Reshaping an antibody against the regulator YhcF

The starting design is an antibody Fv that sits across a stretch of loop and the neighboring helices of YhcF, a GntR-family DNA-binding transcriptional regulator from Pseudonocardiaceae.

The target, possibly a single domain of the protein: MLKLDPNDSRAPFQQIADHFRRAIAAGDFAPGDKLPSHGKIAGEVGVAVGTVKHAFSMLQSEGLIVTRQGQGAFVRTKPLPEAADEAVIANLQRAVEALTARVEAVERRLEES

The starting design: VH: EVQLQQSGAELVKPGASVKLSCTASGFTIDSSNIHWVKQRPEKGLEWIGRINLNSDDIKYDPKFQDKATITADTSSNTAYLQLSSLTSEDTAVYYCAGGKGYRFGYWGQGTTLTVSS VL: DIQMTQSPASLSASVGETVTITCRASGNVGKYLAWYQQKQGKSPQLLVYNANKLADGVPSRFSGSGSGTQYSLKINSLQPEDFGSYYCQHQYDTIVTFGGGTKLEIK

Predicted complex (target, then binder):
């Protein structure tokens, strides 16, 4: 049973998100599985449905679940990590290019003095 | 924590249908899947499909889609496996199994189905 | 779909020996791999999940390892109760697949 920990100082939506994050990582919800509804979770935990929606929004932004309109939330299936890795690599490459340009500019100024 | 009790052995003739049952107790919001697994004599395990008792979401292995129908009665926490157009290839022990996610931590005792003329 | 190739299909060993059973997947299963033991006439029982985590009550002489496409179950110091059949299993998307099984017999 999912319960809020009164000794945990985090907001309820963070505790709910952490529960499902850990459950997905452990394989307690397999890739492609449908997660329980927001209402079912809200009733079990004793929170507003909006609190559960907030937790699921966090899980979706982390790439752990996908929401399918009218069908519910599902654990993301393979091969999502490859696409996410490519985006991260592209961002890092852009950052390196920008830093390289700044270092080259600084080096030019030092040479002129 | 989860306990699964299956219906008794069945002896049926080719061409008939049969409905096997699996009654569960101790399910939680995190562990509501009931899976069906076939094991022919001296053979390995074959996954047939599963139903989620909380959402009624049903999935099948494609090779069983025309043979098997999985249903449930949520008021009694009972899943059913119906097998149609029985042949000798359907003679097997059928297990229900459950647990968290993809892993089967709890297994029923198995139901022996014999298809014989 | 991901296919599972389990080897060997059968294995003879003596009490006290150490054995290793392998399971090769046709694609990366992300450590969502479990091992089951089935003694003759009994239901399967979960031994290992998430590739290397022991299920409750499983003796520490059992261990799982592997990643990506290749996984192993190791049984140290075989006991008489360890003889039986062993299966690997994974789930890709919603489809569950078992390996073909390994029958472990007394030599």
């Amino acid at each position: 049973m999912l319960k809020l920990d009164p000794n945990d100082s985090r907001a309820p939506f963070q505790q709910i998100a952490d529960h499902f994050r850990r459950a997905i990582a452990a394989g307690d919800f397999a890739p492609g599985d449908k997660l329980p509804s927001h209402g079912k979770i809200a009733g079990e935990v004793g929170v507003a449905v909006g609190t559960v929606k907030h937790a699921f929004s966090m899980l979706q932004s982390e790439g752990l679940i996908v929401t399918r309109q009218g069908q519910g939330a599902f654990v993301r299936t393979k091969p999502l990590p490859e696409a996410a890795d490519e985006a991260v690599i592209a961002n890092l490459q852009r950052a390196v290019e920008a830093l390289t340009a700044r270092v080259e500019a600084v080096e030019r100024r030092l040479e002129e003095s | 924590e989860v306990q699964l009790q299956q219906s008794g052995a069945e002896l049926v003739k080719p061409g008939a249908s049969v409905k096997l049952s699996c009654t569960a107790s101790g399910f939680t919001i995190d562990s509501s899947n009931i899976h069906w697994v076939k094991q022919r004599p001296e053979k390995g395990l074959e996954w047939i499909g599963r139903i989620n008792l909380n959402s009624d979401d049903i999935k099948y292995d494609p090779k069983f889609q025309d043979k098997a129908t999985i249903t449930a009665d949520t008021s009694s926490n009972t899943a059913y496996l119906q097998l149609s157009s029985l042949t000798s290839e359907d003679t097997a022990v059928y297990y229900c199994a459950g647990g968290k996610g993809y892993r089967f931590g709890y297994w029923g005792q198995g139901t022996t189905l014999t298809v014989s003329s | 779909d991901i296919q599972m190739t389990q080897s060997p299909a059968s294995l003879s060993a003596s009490v006290g020996e150490t054995v290793t059973i392998t399971c090769r997947a046709s694609g990366n299963v992300g450590k969502y791999l479990a091992w089951y033991q089935q003694k003759q006439g009994k239901s399967p029982q979960l031994l290992v999940y998430n590739a290397n985590k022991l299920a409750d009550g499983v003796p520490s002489r059992f261990s799982g390892s592997g990643s990506g496409t290749q996984y192993s179950l190791k049984i140290n110091s075989l006991q008489p109760e360890d003889f039986g059949s062993y299966y690997c299993q994974h789930q890709y998307d919603t489809i569950v697949t078992f390996g073909g099984g390994t029958k472990l017999e007394i030599k």

Residues are numbered sequentially along each chain. The heavy chain makes most of the contacts: Ile29 rests on target Pro36, Ile41 and Glu44, Asn54 hydrogen-bonds to target Lys40, Arg50 pairs with target Asp33, and Lys100 and Arg103 pair with target Asp28. The light chain meets target Ala26, Pro31 and Gly32.

Every structure and outcome here is a computed prediction, not a measurement. Each variant is built from the best design so far, the working design, and compared with it.

1. What comes of changing heavy-chain tyrosine 102 to asparagine and light-chain tyrosine 92 to histidine? The first grazes target Gly27 and Ala30, and the second has no steady contact. The predicted effect is neutral, and the working design stays. Both replacements remain peripheral, though heavy-chain Asn33 gains a hydrogen bond to target Asp33. Neither tyrosine seems to contribute much in this pose.

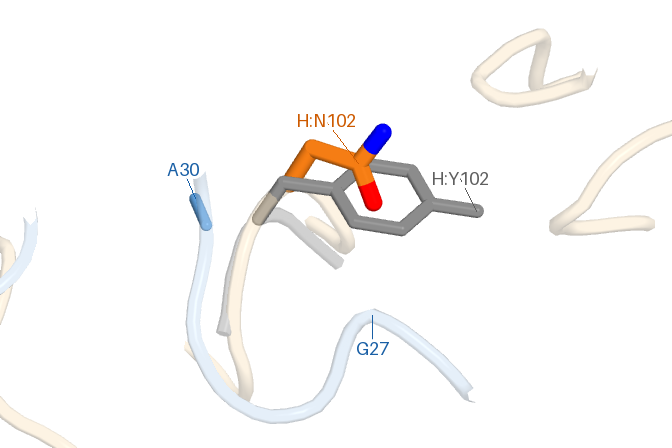
Heavy-chain tyrosine 102 to asparagine beside target Gly27 and Ala30, with the old side chain gray, the new one orange and target residues blue. In every panel, a dashed line is a polar contact in that particular model; the description keeps to bonds found in a majority of the models.

2. How about heavy-chain asparagine 54 to aspartate, with light-chain glutamine 91 to lysine and aspartate 93 to asparagine? Asn54 bonds to target Lys40, while the other two brush the loop around target Pro31. Again the predicted effect is neutral. Asp54 forms a salt bridge with target Lys40, and Lys91 bonds to the backbone of target Pro31. Heavy-chain Lys100 loses its bridge to target Asp28, however, so gains and losses may cancel.

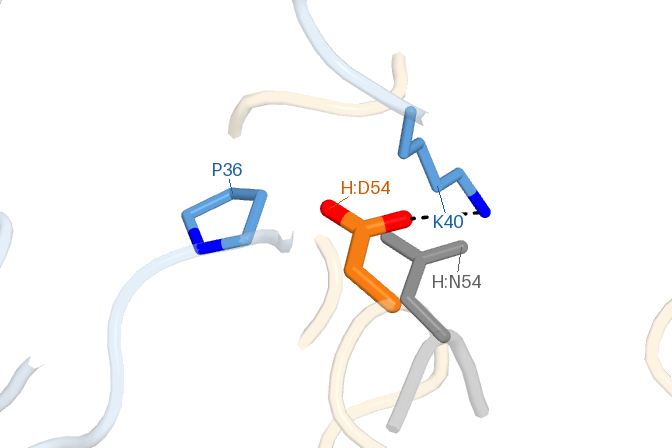
Heavy-chain asparagine 54 to aspartate, with target Pro36 and Lys40.

3. What if heavy-chain isoleucine 29 and serine 55 both go to tyrosine, and glycine 101 to threonine? Ile29 lies against target Pro36, Ile41 and Glu44, Ser55 touches target Lys34, and Gly101 bonds backbone to backbone with target Asp28. The predicted effect is negative, and no reliable pose emerges. All three substitutions add bulk at existing contacts, so crowding is plausible, but none can be singled out.

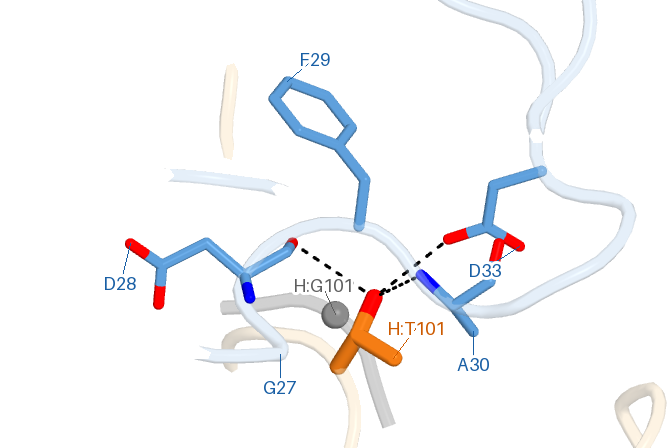
Heavy-chain glycine 101 to threonine, with target Gly27, Asp28, Phe29, Ala30 and Asp33.

4. How does heavy-chain serine 55 to tyrosine fare alongside light-chain asparagine 28 to tryptophan and tyrosine 92 to arginine? Only the serine has a steady contact, with target Lys34. This variant has a negative predicted effect and cannot be placed with confidence. Tyr55 is shared with the previous variant, hinting that a ring fits poorly there.

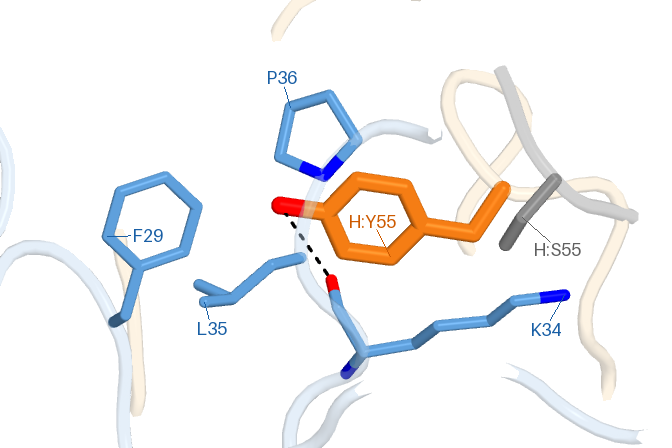
Heavy-chain serine 55 to tyrosine, with target Phe29, Lys34, Leu35 and Pro36.

5. What follows from heavy-chain tyrosine 102 to lysine and light-chain asparagine 50 to tryptophan? Tyr102 skims target Gly27 and Ala30, and Asn50 hydrogen-bonds to the backbone of target Ala26. The predicted effect is negative, with the pose left uncertain. Tryptophan may be too large to replace that small polar contact, though the lysine could also be responsible.

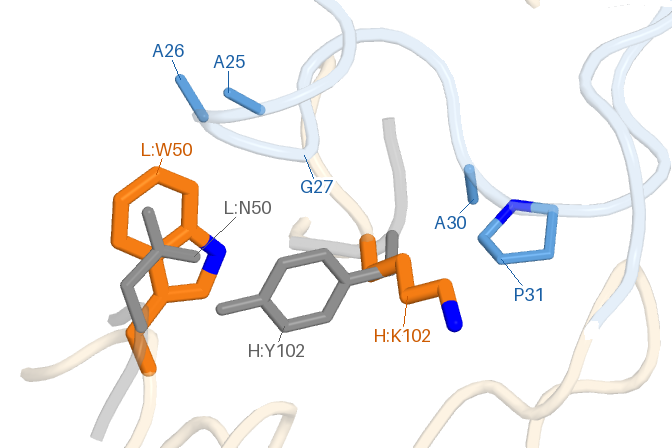
Heavy-chain tyrosine 102 to lysine and light-chain asparagine 50 to tryptophan, with target Ala25, Ala26, Gly27, Ala30 and Pro31.

6. What happens with heavy-chain isoleucine 29 to aspartate, plus light-chain tyrosine 32 to threonine and glutamine 91 to leucine? Ile29 covers target Pro36, Ile41 and Glu44, Tyr32 leans on target Pro31, and Gln91 grazes the same loop. The predicted effect is neutral, so the starting design remains the working design. The antibody shifts, all three new residues make only glancing contact, and heavy-chain Tyr102 settles on target Ala30. Several contacts vanish, and it is unclear why that costs so little.

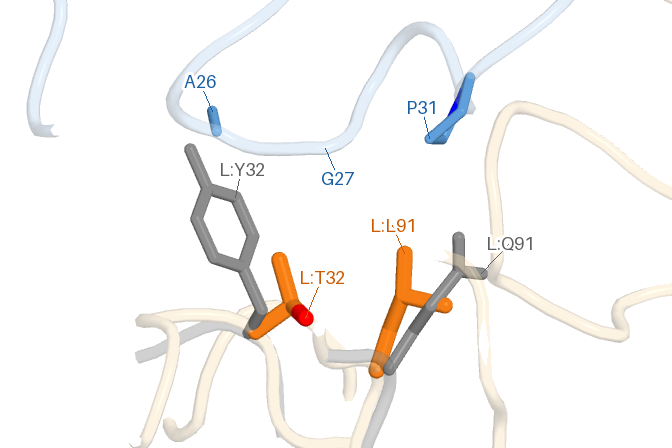
Light-chain tyrosine 32 to threonine and glutamine 91 to leucine near target Ala26, Gly27 and Pro31, with the old binder laid onto the new pose.

7. What about heavy-chain asparagine 54 to histidine and serine 55 to alanine, with light-chain alanine 51 to glutamate? Asn54 engages target Lys40, Ser55 touches target Lys34, and Ala51 has no steady partner. The predicted effect is positive, and all three substitutions enter the working design. His54 keeps the backbone bond to target Lys40, packs against target Pro36 and hydrogen-bonds to target Glu44. Ala55 stays on target Lys34, and Glu51 remains out of contact. Heavy-chain Asp56 also gains a salt bridge to target Lys40. A ring offering both packing and a hydrogen bond plausibly helps, although its share is not isolated.

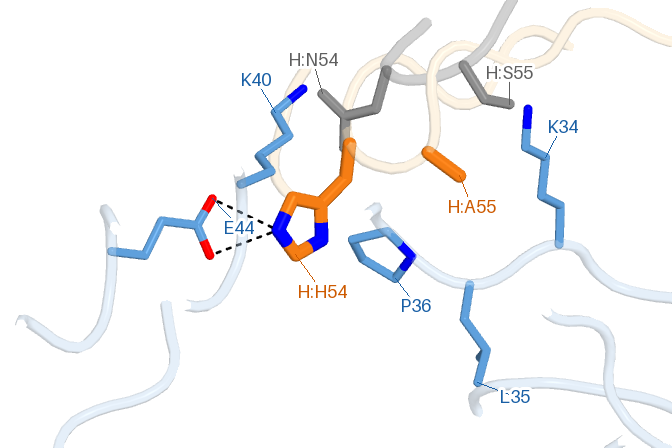
Heavy-chain asparagine 54 to histidine and serine 55 to alanine, with target Lys34, Leu35, Pro36, Lys40 and Glu44.

8. Where do heavy-chain aspartate 57 to alanine and light-chain tyrosines 32 and 92 to leucine lead? In the working design, Asp57 packs against target Lys34, Tyr32 against target Gly27 and Pro31, and Tyr92 against target Thr77. The predicted effect is strongly negative, with no dependable pose. Shrinking three contacting side chains at once may remove too much support.

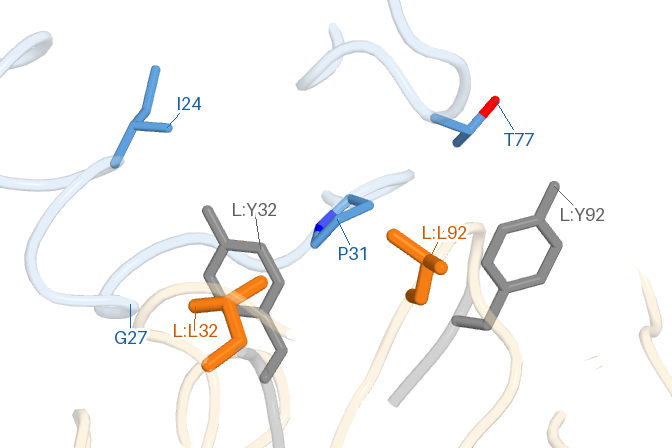
Light-chain tyrosines 32 and 92 to leucine, with target Ile24, Gly27, Pro31 and Thr77.

9. What do heavy-chain alanine 55 to glutamine and light-chain aspartate 93 to threonine do? Ala55 sits against target Lys34, and Asp93 shares a backbone hydrogen bond with target Pro31. Their predicted effect is strongly negative, and the antibody finds no convincing placement. Glutamine may be too long for its site, or the branched threonine may disturb the light-chain loop.

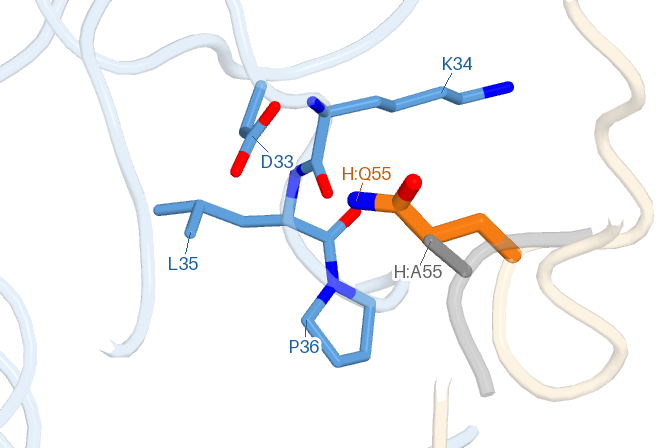
Heavy-chain alanine 55 to glutamine near target Asp33, Lys34, Leu35 and Pro36, with the variant laid onto the earlier pose.

10. And heavy-chain alanine 55 to tryptophan, with light-chain threonine 94 to tyrosine? These residues rest on target Lys34 and Gly32, respectively. Here too the predicted effect is strongly negative and the pose unresolved. Every variant with a large residue at heavy-chain 55 has lost ground, suggesting limited room, though each carries other substitutions.

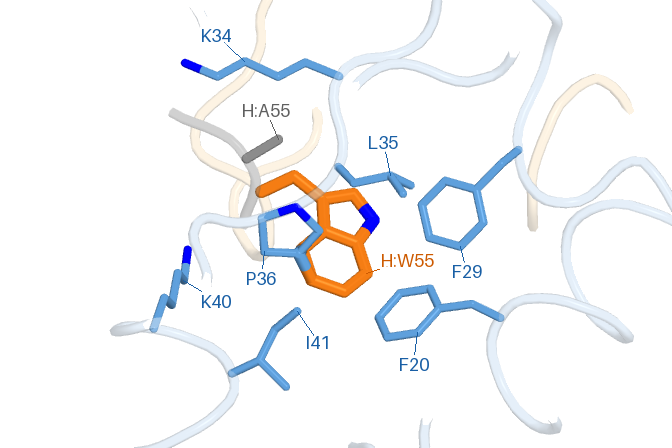
Heavy-chain alanine 55 to tryptophan, with target Phe20, Phe29, Lys34, Leu35, Pro36, Lys40 and Ile41.

11. How do heavy-chain alanine 55 to serine and light-chain aspartate 93 to glutamate play out? The old residues contact target Lys34 and the backbone of target Pro31. The predicted effect is negative. The antibody moves, bringing Ser55 to target Phe74 and Glu93 to target Lys78. Heavy-chain Leu53 and His54 lose their backbone bonds to target Lys40, which may account for the decline.

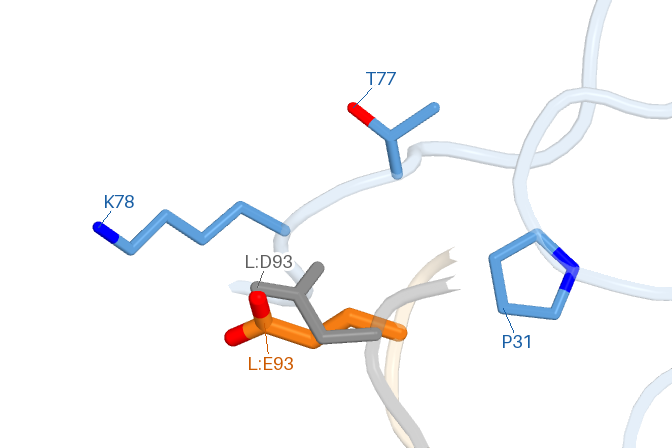
Light-chain aspartate 93 to glutamate near target Pro31, Thr77 and Lys78, with the old binder laid onto the new pose.

12. What results from heavy-chain arginine 50 to glycine and glycine 101 to arginine? Arg50 now only grazes target Asp33, while Gly101 bonds to the backbone of target Asp28. The predicted effect comes out negative. Gly50 has no steady contact, and Arg101 forms a salt bridge with target Asp33. However, the light chain loses hydrogen bonds to target Ala26 and Pro31, and heavy-chain Asp57 lies near the like-charged target Asp33. The new bridge apparently cannot offset this.

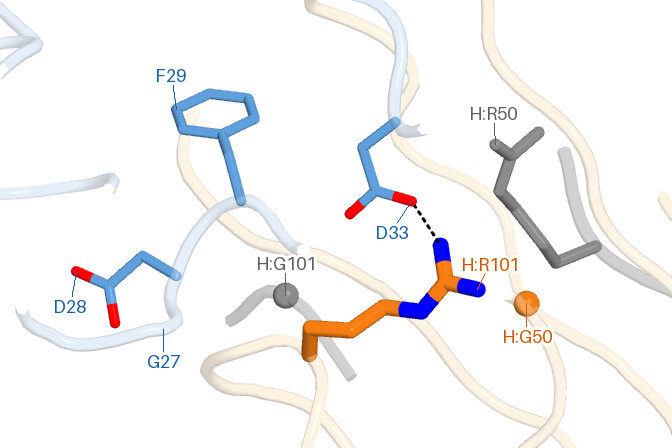
Heavy-chain glycine 101 to arginine and arginine 50 to glycine, with target Gly27, Asp28, Phe29 and Asp33.

13. What if heavy-chain histidine 54 and alanine 55 both go to serine, and light-chain glutamate 51 to alanine? His54 spans target Pro36, Lys40 and Glu44, Ala55 touches target Lys34, and Glu51 has no steady contact. The predicted effect is negative. Ser55 adds a hydrogen bond to the backbone of target Lys34, but Ser54 keeps only the backbone bond to target Lys40, and heavy-chain Asp56 loses its salt bridge. The missing ring is a likely contributor.

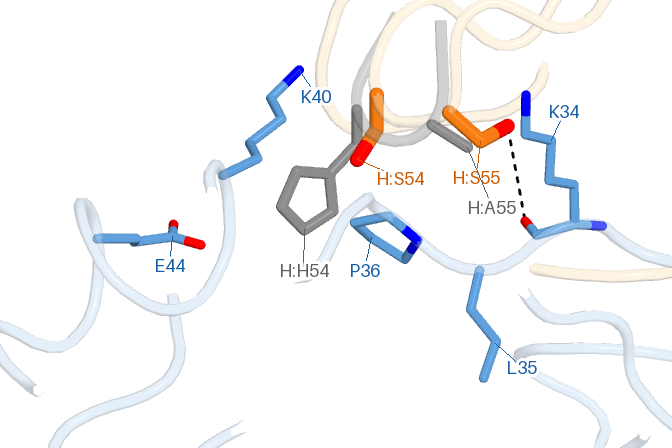
Heavy-chain histidine 54 and alanine 55 to serine, with target Lys34, Leu35, Pro36, Lys40 and Glu44.

14. How does heavy-chain histidine 54 to tryptophan combine with light-chain aspartate 93 to glutamate? His54 contacts target Pro36, Lys40 and Glu44, and Asp93 bonds to the backbone of target Pro31. The predicted effect is strongly positive, and both substitutions join the working design. In a shifted pose, Trp54 packs against target Phe20, Phe29, Pro36 and Glu44 while still hydrogen-bonding to the glutamate. Its larger ring probably suits this hydrophobic patch with a polar edge. Glu93 makes only light contact and also appeared in variant 11, so tryptophan is the likelier driver, though it is never tried alone.

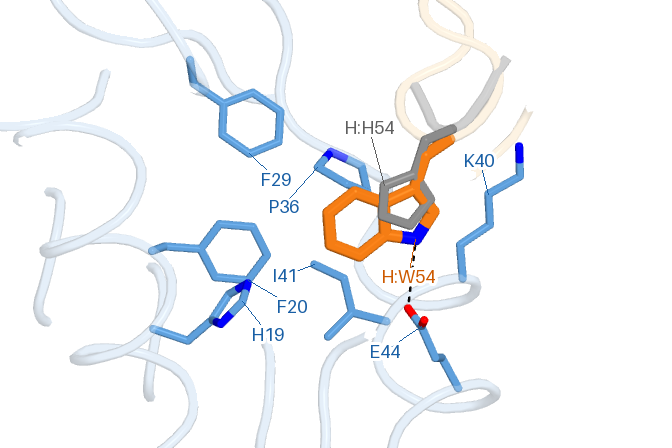
Heavy-chain histidine 54 to tryptophan, with target His19, Phe20, Phe29, Pro36, Lys40, Ile41 and Glu44.

15. What comes of heavy-chain tryptophan 54 to arginine, aspartate 57 to asparagine and tyrosine 102 to methionine? Trp54 covers the phenylalanine patch, Asp57 bonds to the backbone of target Lys34 near target Asp33, and Tyr102 packs on target Ala30 and bonds to Asp33. The predicted effect is strongly negative, leaving no trustworthy pose. Losing two aromatic contacts probably outweighs any relief of charge repulsion at position 57.

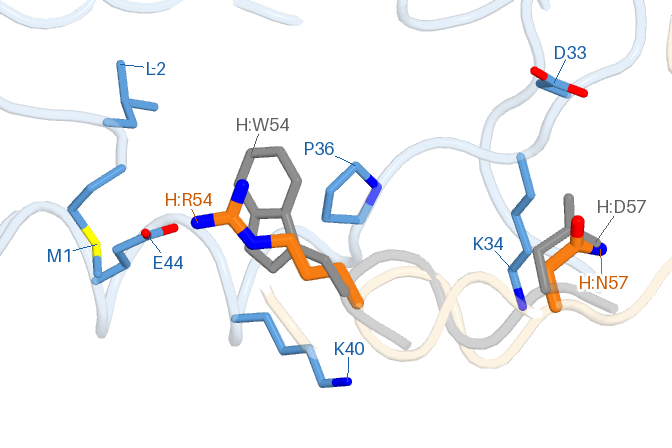
Heavy-chain tryptophan 54 to arginine and aspartate 57 to asparagine near target Asp33, Lys34, Pro36, Lys40 and Glu44, with the variant laid onto the earlier pose.

The best design overall is variant 14, carrying heavy-chain Trp54 and Ala55 and light-chain Glu51 and Glu93. It is predicted to be far better than the start, with moderate confidence in its interface.

Its sequences: VH: EVQLQQSGAELVKPGASVKLSCTASGFTIDSSNIHWVKQRPEKGLEWIGRINLWADDIKYDPKFQDKATITADTSSNTAYLQLSSLTSEDTAVYYCAGGKGYRFGYWGQGTTLTVSS VL: DIQMTQSPASLSASVGETVTITCRASGNVGKYLAWYQQKQGKSPQLLVYNENKLADGVPSRFSGSGSGTQYSLKINSLQPEDFGSYYCQHQYETIVTFGGGTKLEIK

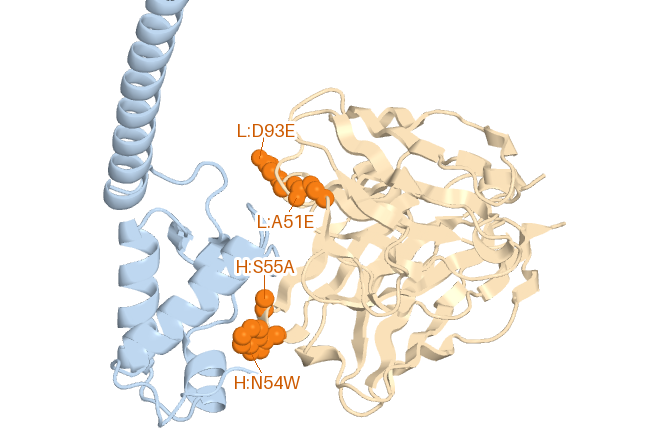
The final complex, with the target pale blue, the binder pale orange and side chains that differ from the start as orange spheres.

For this target, the predictions favor a large aromatic residue at heavy-chain 54 that can cover target Phe20, Phe29 and Pro36 and hydrogen-bond to target Glu44. Beside it they favor a small residue at 55, with alanine fitting against target Leu35 and Pro36. Complementary charges surround this core: heavy-chain Asp56 meets target Lys40, while heavy-chain Arg50 and Arg103 meet target Asp33 and Asp28. Heavy-chain Asp57 and Tyr102 add hydrogen bonds along the target loop, and light-chain Lys31, Tyr32 and Thr94 hold its edge at target Ala25, Gly27 and Gly32.

With the caveat that substitutions always came in groups, the predictions argue against bulk at heavy-chain 55, against giving up the ring at 54, and against trimming several contacting side chains together. They also give no reason to trade established backbone hydrogen bonds for an extra salt bridge.